# Fitting a minibinder to the Holliday junction resolvase RecU

The surface this binder covers on RecU, a Holliday junction resolvase from Mycoplasmatota, combines strands rich in methionine, isoleucine and aromatic side chains with neighboring loops and parts of helices. A 64-residue minibinder lies across it, using two helices and a loop. All structures and binding effects described here come from computation, and none has been measured in a laboratory.

Target sequence: MKNKGMFLESLLNKTISFYEKNMVGMFHKKPIPINFNSVKKGREVNQAWIASKSTVDYYGIYKGIFIAFEAKSTRLKSLPLVNIKYHQIDYLNKVNTLGGLGFFVIYYDTYDEYFLLLPGDLEGLDQKSLNIDVARKKGYSLEVMYPGILDFASVLDNLL

Starting binder: MSEFAQIIEINFKALLEQNKDNPEALAKRFRAFLFFVLQQDPEHQEEAFEVIAEVSEEFAREQQ

Modelled complex:
Amino acid sequence: MKNKGMFLESLLNKTISFYEKNMVGMFHKKPIPINFNSVKKGREVNQAWIASKSTVDYYGIYKGIFIAFEAKSTRLKSLPLVNIKYHQIDYLNKVNTLGGLGFFVIYYDTYDEYFLLLPGDLEGLDQKSLNIDVARKKGYSLEVMYPGILDFASVLDNLL
Amino acid sequence: MSEFAQIIEINFKALLEQNKDNPEALAKRFRAFLFFVLQQDPEHQEEAFEVIAEVSEEFAREQQ
Repeated sequence: MKNKGMFLESLLNKTISFYEKNMVGMFHKKPIPINFNSVKKGREVNQAWIASKSTVDYYGIYKGIFIAFEAKSTRLKSLPLVNIKYHQIDYLNKVNTLGGLGFFVIYYDTYDEYFLLLPGDLEGLDQKSLNIDVARKKGYSLEVMYPGILDFASVLDNLL
Repeated sequence: MSEFAQIIEINFKALLEQNKDNPEALAKRFRAFLFFVLQQDPEHQEEAFEVIAEVSEEFAREQQ
């Protein structure tokens, strides 16, 4: 199973379709047009605020819970944190605070290992990168299951 | 009903059942649920609100 880093998006799209087909949830791959900050400050400087780059690429609903997540992959032992924007961490933290479930899905291509990490797991790092050893310690390991499904639903069930 | 409406029904029933004894949690999770609904196409939004209304009425009757 080579080149899985390029295919993380394809794997996630197949996974999302599977969950929707089985009526368990529904997920979309596109930016959320409104973030929680914009709604909370809605009567003020809204136009300058709707810069549309303050959210993550995936959102949905699972067992009645709003879900938002970002997917990243690397061929290196460590994912450079420059690839994870602060506004993504901030947004996912806010999703968690406001009753949703926000997380990252990270694929270490060379090791063929997938992890689910909470935004808080990234904020305490001493280094400019997320080493796979840290992901193994702090994150939740995800399994690829038949027929090509990245099983993050089992981890979501434990977090709810 | 449509597949979308069925998904909304299942998810909203779960939200109500999981949070029926915690009004603060219910309010937070319902707000997040509405954010999801408001991102959908207008036709799906209409379906979702119809389901929400029907499920809410059923839930209210069951609490009495």

At the start, the binder's first helix touches target Met23, Met26 and the turn around Lys63 and Gly64. Its second helix lies against target residues including Tyr59, Ile61 and Phe66. Each variant mutates the incumbent, meaning the best binder so far, and is compared with it.

## 1. True or false: would Ile7Leu favor binding to the target?

True, the prediction favors it. In the first helix, leucine rests against target Met23 and Met26 just as isoleucine does, while binder Asn11 gains a hydrogen bond to the backbone of target Tyr62. Both side chains are hydrophobic, but leucine branches farther from the backbone and generally suits helices better, which may help this one settle against the target. Ile7Leu enters the incumbent.

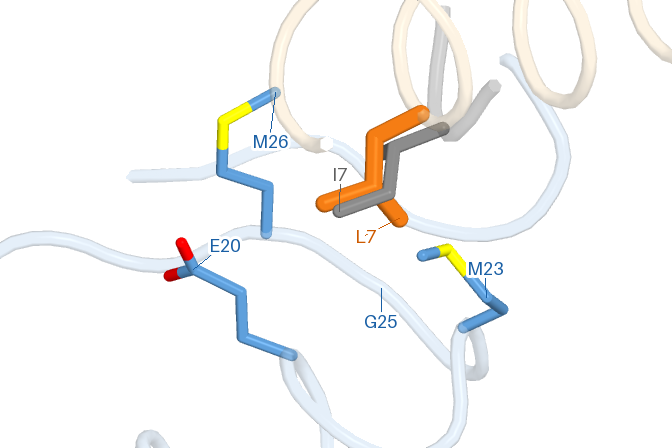
Ile7Leu beside target Glu20, Met23, Gly25 and Met26, with the old side chain gray, the new one orange and target residues blue. Each close-up shows one of several predicted models, with close polar atoms joined by dashes; some don't hold up in repeat predictions, and the text doesn't count them.

## 2. What happens to binding when the binder carries Ala14Glu?

Predicted binding deteriorates. Ala14, in the first helix, sits against target Lys63. A glutamate might seem a natural partner for that lysine, yet the variant has no reliable modelled placement on the target. Perhaps the spot is too tight for a longer, charged side chain. Alanine stays.

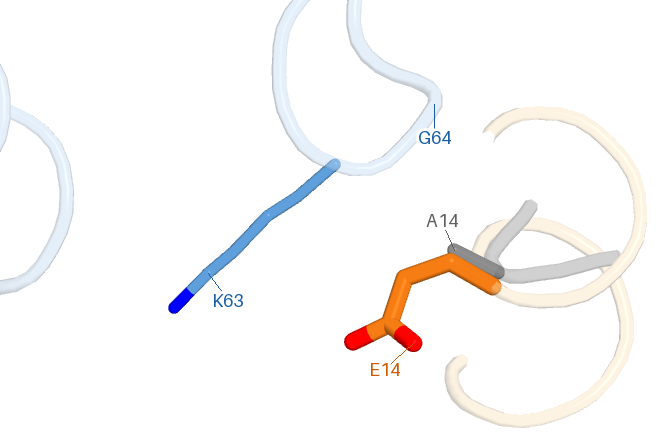
Ala14Glu with target Lys63 and Gly64.

## 3. Is binding better after Gln39Met, or not?

It is not; the prediction is worse. Gln39, at the end of the second helix, leans on target Tyr59. Methionine keeps that contact and reaches target Phe66, but binder Ala32 loses touch with Phe66, and the Asn11 bond to target Tyr62 disappears. The new hydrophobic contact may come at the cost of the fit elsewhere. Gln39 is retained.

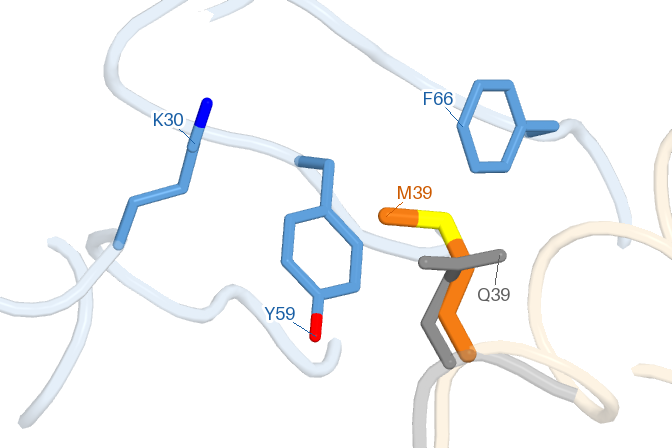
Gln39Met with target Lys30, Tyr59 and Phe66.

## 4. Should Gln40Thr be avoided?

Yes, computed binding drops sharply. From the loop after the second helix, Gln40 forms a hydrogen bond with target His28. With threonine, the binder finds no dependable position. Threonine can also form hydrogen bonds, but it is probably too short to make this one. The incumbent keeps Gln40.

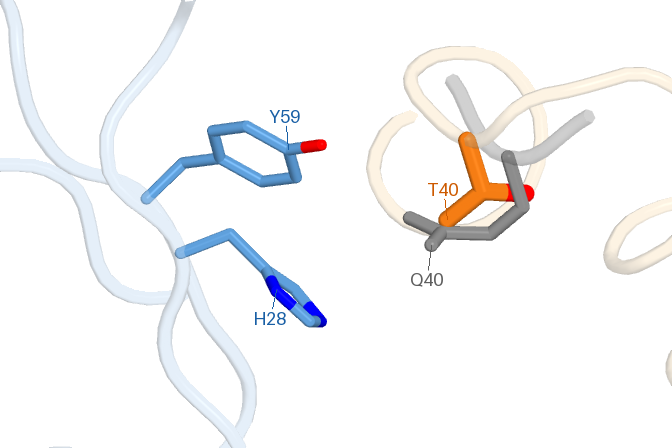
Gln40Thr with target His28 and Tyr59.

## 5. True or false: would Phe36Trp+Gln40Leu favor binding?

False; the pair is predicted to disfavor it strongly. Binder Phe36, in the second helix, nestles among target Met26, Tyr59, Gly60, Ile61 and Phe66, while Gln40 bonds to target His28. The double variant yields no trustworthy complex. Tryptophan may be too bulky, and a leucine side chain cannot form hydrogen bonds, but their separate effects are unknown. Neither is kept.

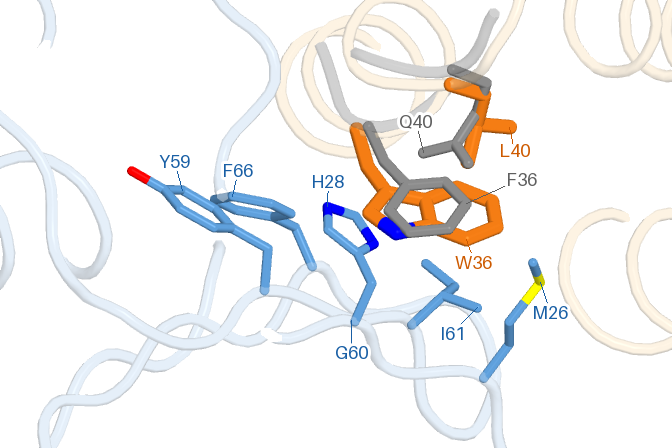
Phe36Trp+Gln40Leu with target Met26, His28, Tyr59, Gly60, Ile61 and Phe66.

## 6. What does Leu34Gln do to binding?

Binding is expected to improve. Position 34 lies in the second helix, and neither leucine nor glutamine there touches the target consistently. Next door, binder Phe33 gains a contact with target Gly64, while Asn11 loses its bond to target Tyr62. These shifts do not clearly explain the gain, which may be an indirect effect on how the helix sits. Leu34Gln is carried forward.

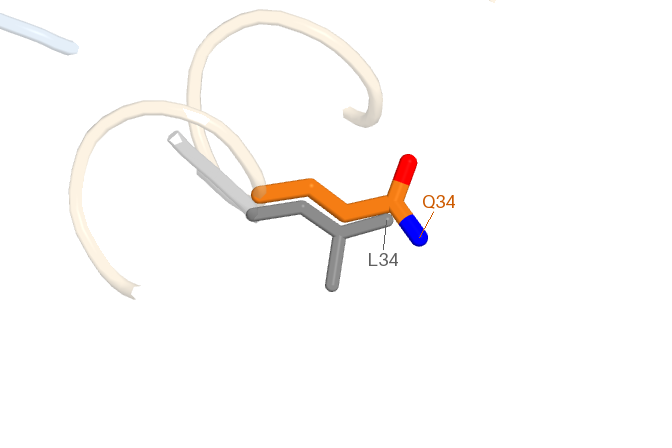
Leu34Gln, with no target residue near enough to be drawn.

## 7. Is binding better after Arg29Gln?

No, it is predicted to be far worse. Arg29, in the second helix, lies against target Ile65 and Gly99. Glutamine leaves the binder without a convincing placement. Arginine offers a long stem for packing and a positively charged tip, and the shorter, neutral glutamine may substitute for neither. Arg29 remains.

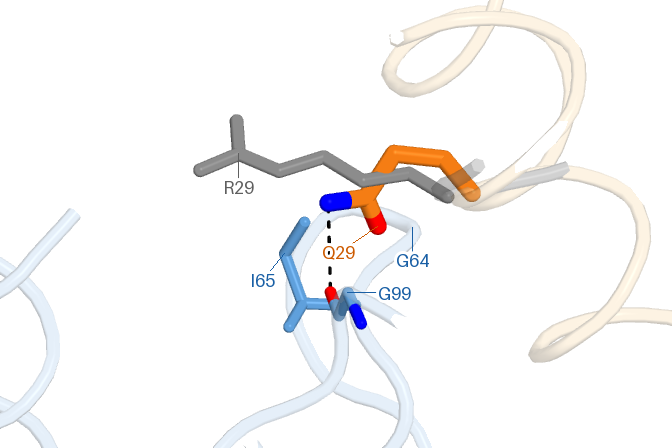
Arg29Gln with target Gly64, Ile65 and Gly99.

## 8. Should Leu7Arg be avoided?

Yes, predicted binding falls steeply. In the incumbent, Leu7 touches target Glu20, Met23 and Met26. Arginine could in principle pair with the glutamate, but no reliable complex emerges. The likely problem is a long, charged side chain where the methionines favor a compact hydrophobic one. Leucine holds its place.

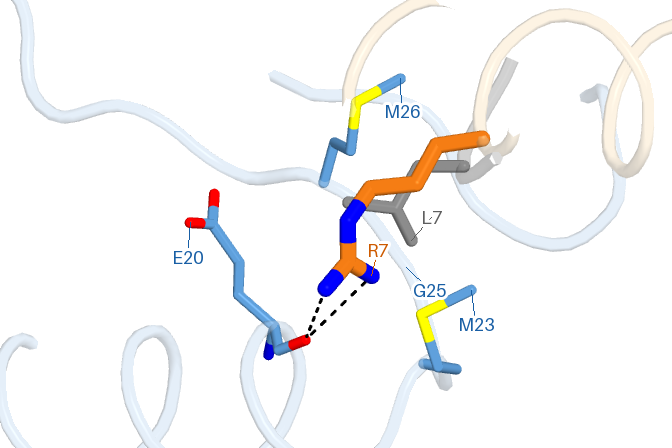
Leu7Arg with target Glu20, Met23, Gly25 and Met26.

## 9. True or false: would Arg29Tyr favor binding?

False; it is computed to disfavor binding heavily. Arginine's contacts with target Ile65 and Gly99 give way to a model in which the binder's position is uncertain. Tyrosine is large, but its rigid, neutral ring probably cannot follow the path of a flexible arginine. With the glutamine result, this suggests that neither bulk nor polarity alone is enough. The incumbent is unchanged.

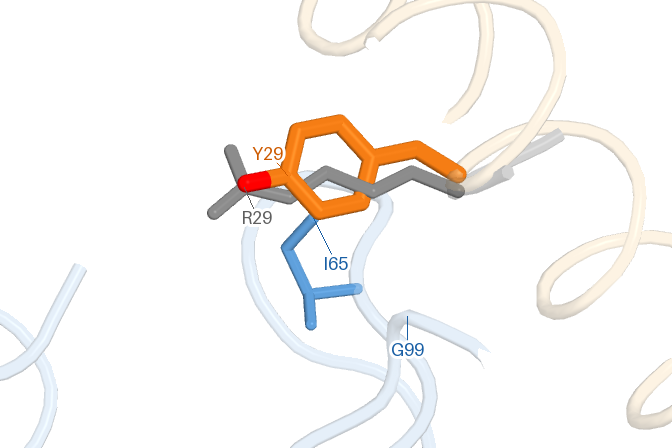
Arg29Tyr with target Ile65 and Gly99.

## 10. What happens to binding with Glu3His?

Modelled binding improves. Near the start of the first helix, Glu3 touches only target Met23. Histidine keeps that contact, also lies against target Glu20 and Lys21, and forms a hydrogen bond to the Glu20 backbone. The gain may reflect this closer fit, the removal of a negative charge near Glu20, or both. Glu3His joins the incumbent.

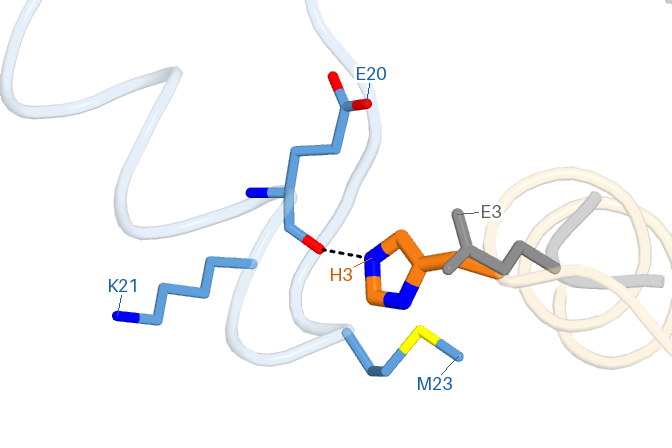
Glu3His with target Glu20, Lys21 and Met23.

## 11. Is binding better after Phe36Ile, or not?

It is not, and the predicted loss is large. Binder Phe36 spans target Met26, His28, Tyr59, Gly60, Ile61 and Phe66. With isoleucine, the binder has no dependable position. Hydrophobicity alone thus seems insufficient: a smaller, branched side chain probably cannot cover this patch as the flat phenyl ring does. Phe36 stays.

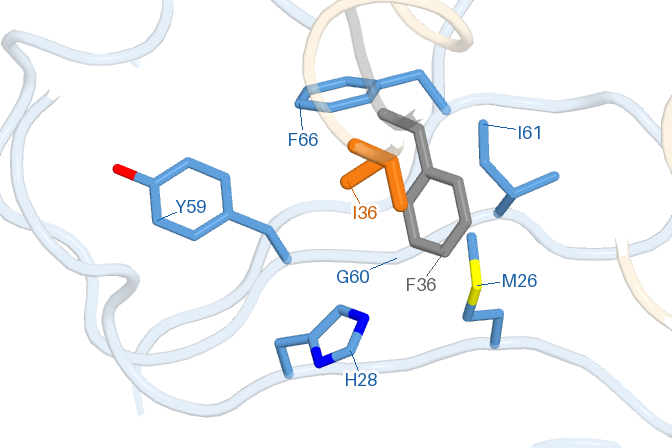
Phe36Ile with target Met26, His28, Tyr59, Gly60, Ile61 and Phe66.

## 12. Should Arg29His be avoided?

Yes, binding is expected to drop. In the incumbent, Arg29 touches target Ile65 and Gly99 and now also forms a hydrogen bond to the Gly99 backbone. Histidine preserves all of this, although binder Ala32 loses contact with target Phe66. That may explain why the setback is milder than with glutamine or tyrosine, while arginine's reach or charge still appears to matter. Arginine is retained.

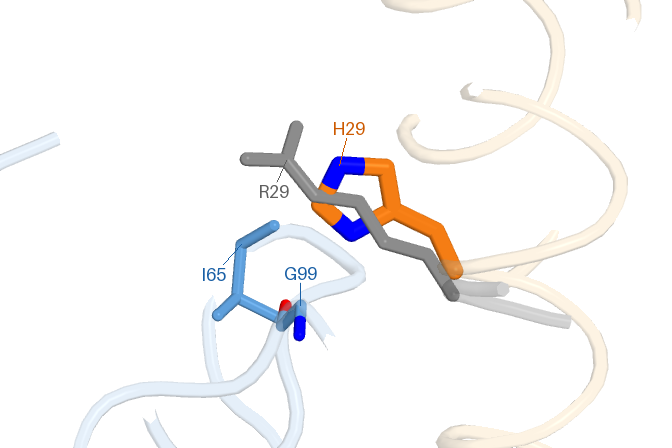
Arg29His with target Ile65 and Gly99.

## 13. True or false: would Phe35Gln favor binding?

False; predicted binding is much poorer. Phe35, in the second helix, rests on target Ile32 and Phe66. Glutamine instead touches target Trp49 and Ile50, and binder Arg29 loses its bond to target Gly99. The new contacts apparently do not compensate for removing an aromatic ring from hydrophobic partners. Phe35 is kept.

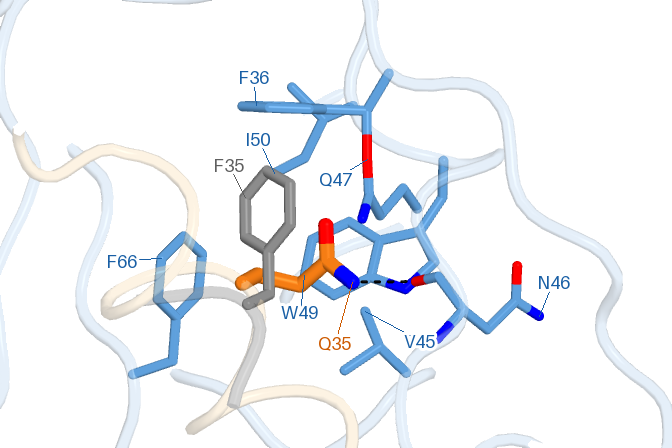
Phe35Gln with target Phe36, Val45, Asn46, Gln47, Trp49, Ile50 and Phe66.

## 14. What happens to binding when the binder carries Phe4Asp?

The computed binding deteriorates. Phe4, in the first helix, lies against target Met26. Aspartate still touches that methionine but brings a negative charge close to target Glu20. Repulsion and the loss of hydrophobic surface are both plausible causes. The incumbent keeps Phe4.

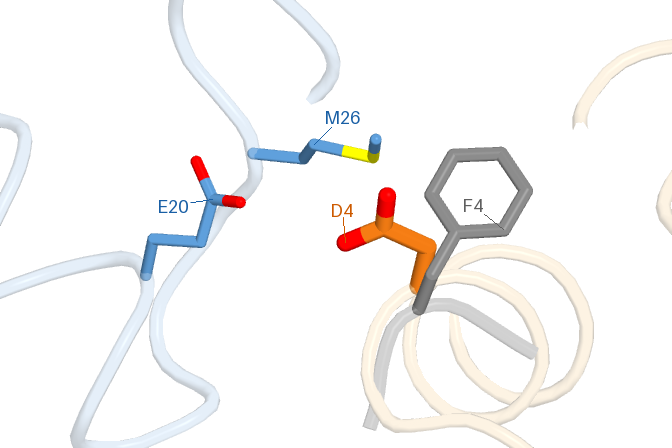
Phe4Asp with target Glu20 and Met26.

## 15. Is binding better after Ile10Gln+Ala25Met?

Yes, it is predicted to be better. Neither Ile10 in the first helix nor Ala25 in the second makes a lasting contact with the target. Gln10 forms a hydrogen bond to the backbone of target Met23, while Met25 only grazes target Gly99. The hydrogen bond is the more obvious explanation, but neither mutation is tested alone, so the credit belongs to the pair. Both are carried forward.

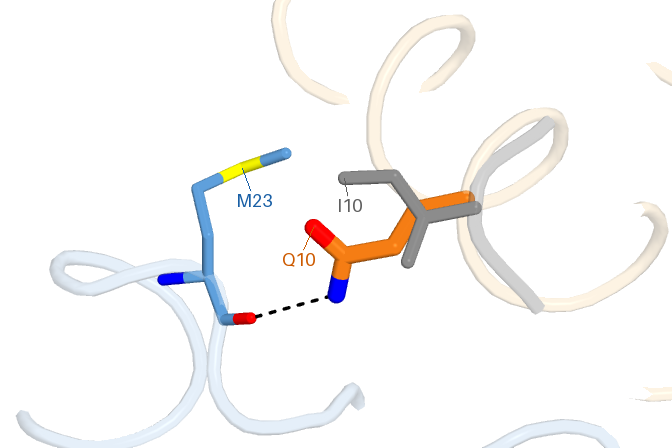
Ile10Gln, from the Ile10Gln+Ala25Met variant, with target Met23.

## 16. Should His3Gln be avoided?

Not necessarily; its predicted effect is about neutral. Glutamine keeps histidine's hydrogen bond to the backbone of target Glu20 and its contact with Met23, but gives up the packing against Glu20 and Lys21. That packing therefore seems dispensable. What both residues offer over the original glutamate is a hydrogen bond donor without a negative charge. With no clear gain, His3 stays.

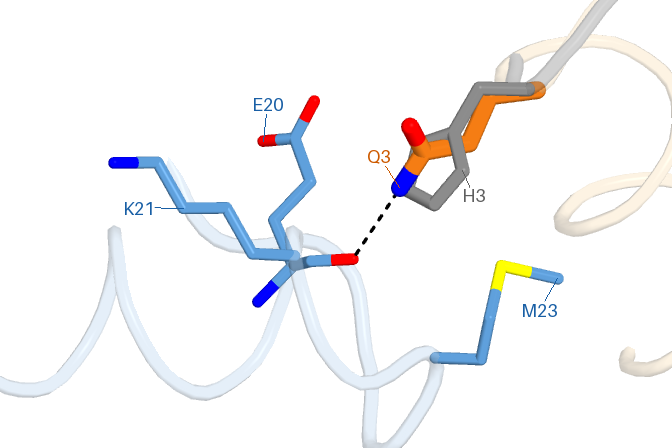
His3Gln with target Glu20, Lys21 and Met23.

## The resulting binder

The best design overall is variant 15, which carries Glu3His+Ile7Leu+Ile10Gln+Ala25Met+Leu34Gln. Its predicted binding is far better than that of the starting binder, and its interface is modelled with confidence.

Final binder: MSHFAQLIEQNFKALLEQNKDNPEMLAKRFRAFQFFVLQQDPEHQEEAFEVIAEVSEEFAREQQ

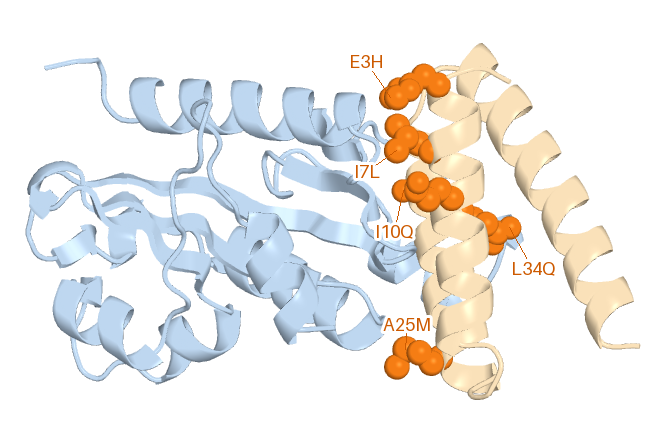
The whole final complex, with the target pale blue, the binder pale orange and side chains that differ from the start shown as orange spheres.

## What does this target want from a binder?

The predictions favor a hydrophobic center with well-fitted shapes. Binder Phe36 covers the strand surface around target Tyr59, Ile61 and Phe66, and Phe35 meets target Ile32 and Phe66. On the first helix, Phe4 and Leu7 lie against target Met26, with Leu7 also reaching Met23.

Around that center, they favor polar side chains able to reach specific partners. Binder Gln40 bonds to target His28, Arg29 to the Gly99 backbone, and histidine or glutamine at position 3 to the Glu20 backbone. In the final model, the unmutated Asn11 and Gln18 bond to the target backbone at or around Lys63. Glutamine is also preferred at binder positions 34 and 39, and Gln10 and Met25 are supported as a pair.

The predictions argue against acidic residues at binder positions 3 and 4, near target Glu20, and against Glu14 or Arg7, even though each has an opposite charge nearby. They also disfavor Gln35, Ile36, Thr40, the Trp36 and Leu40 combination, and every tested replacement for Arg29. On this surface, shape and reach appear to count for more than simply adding a hydrophobic group or a complementary charge.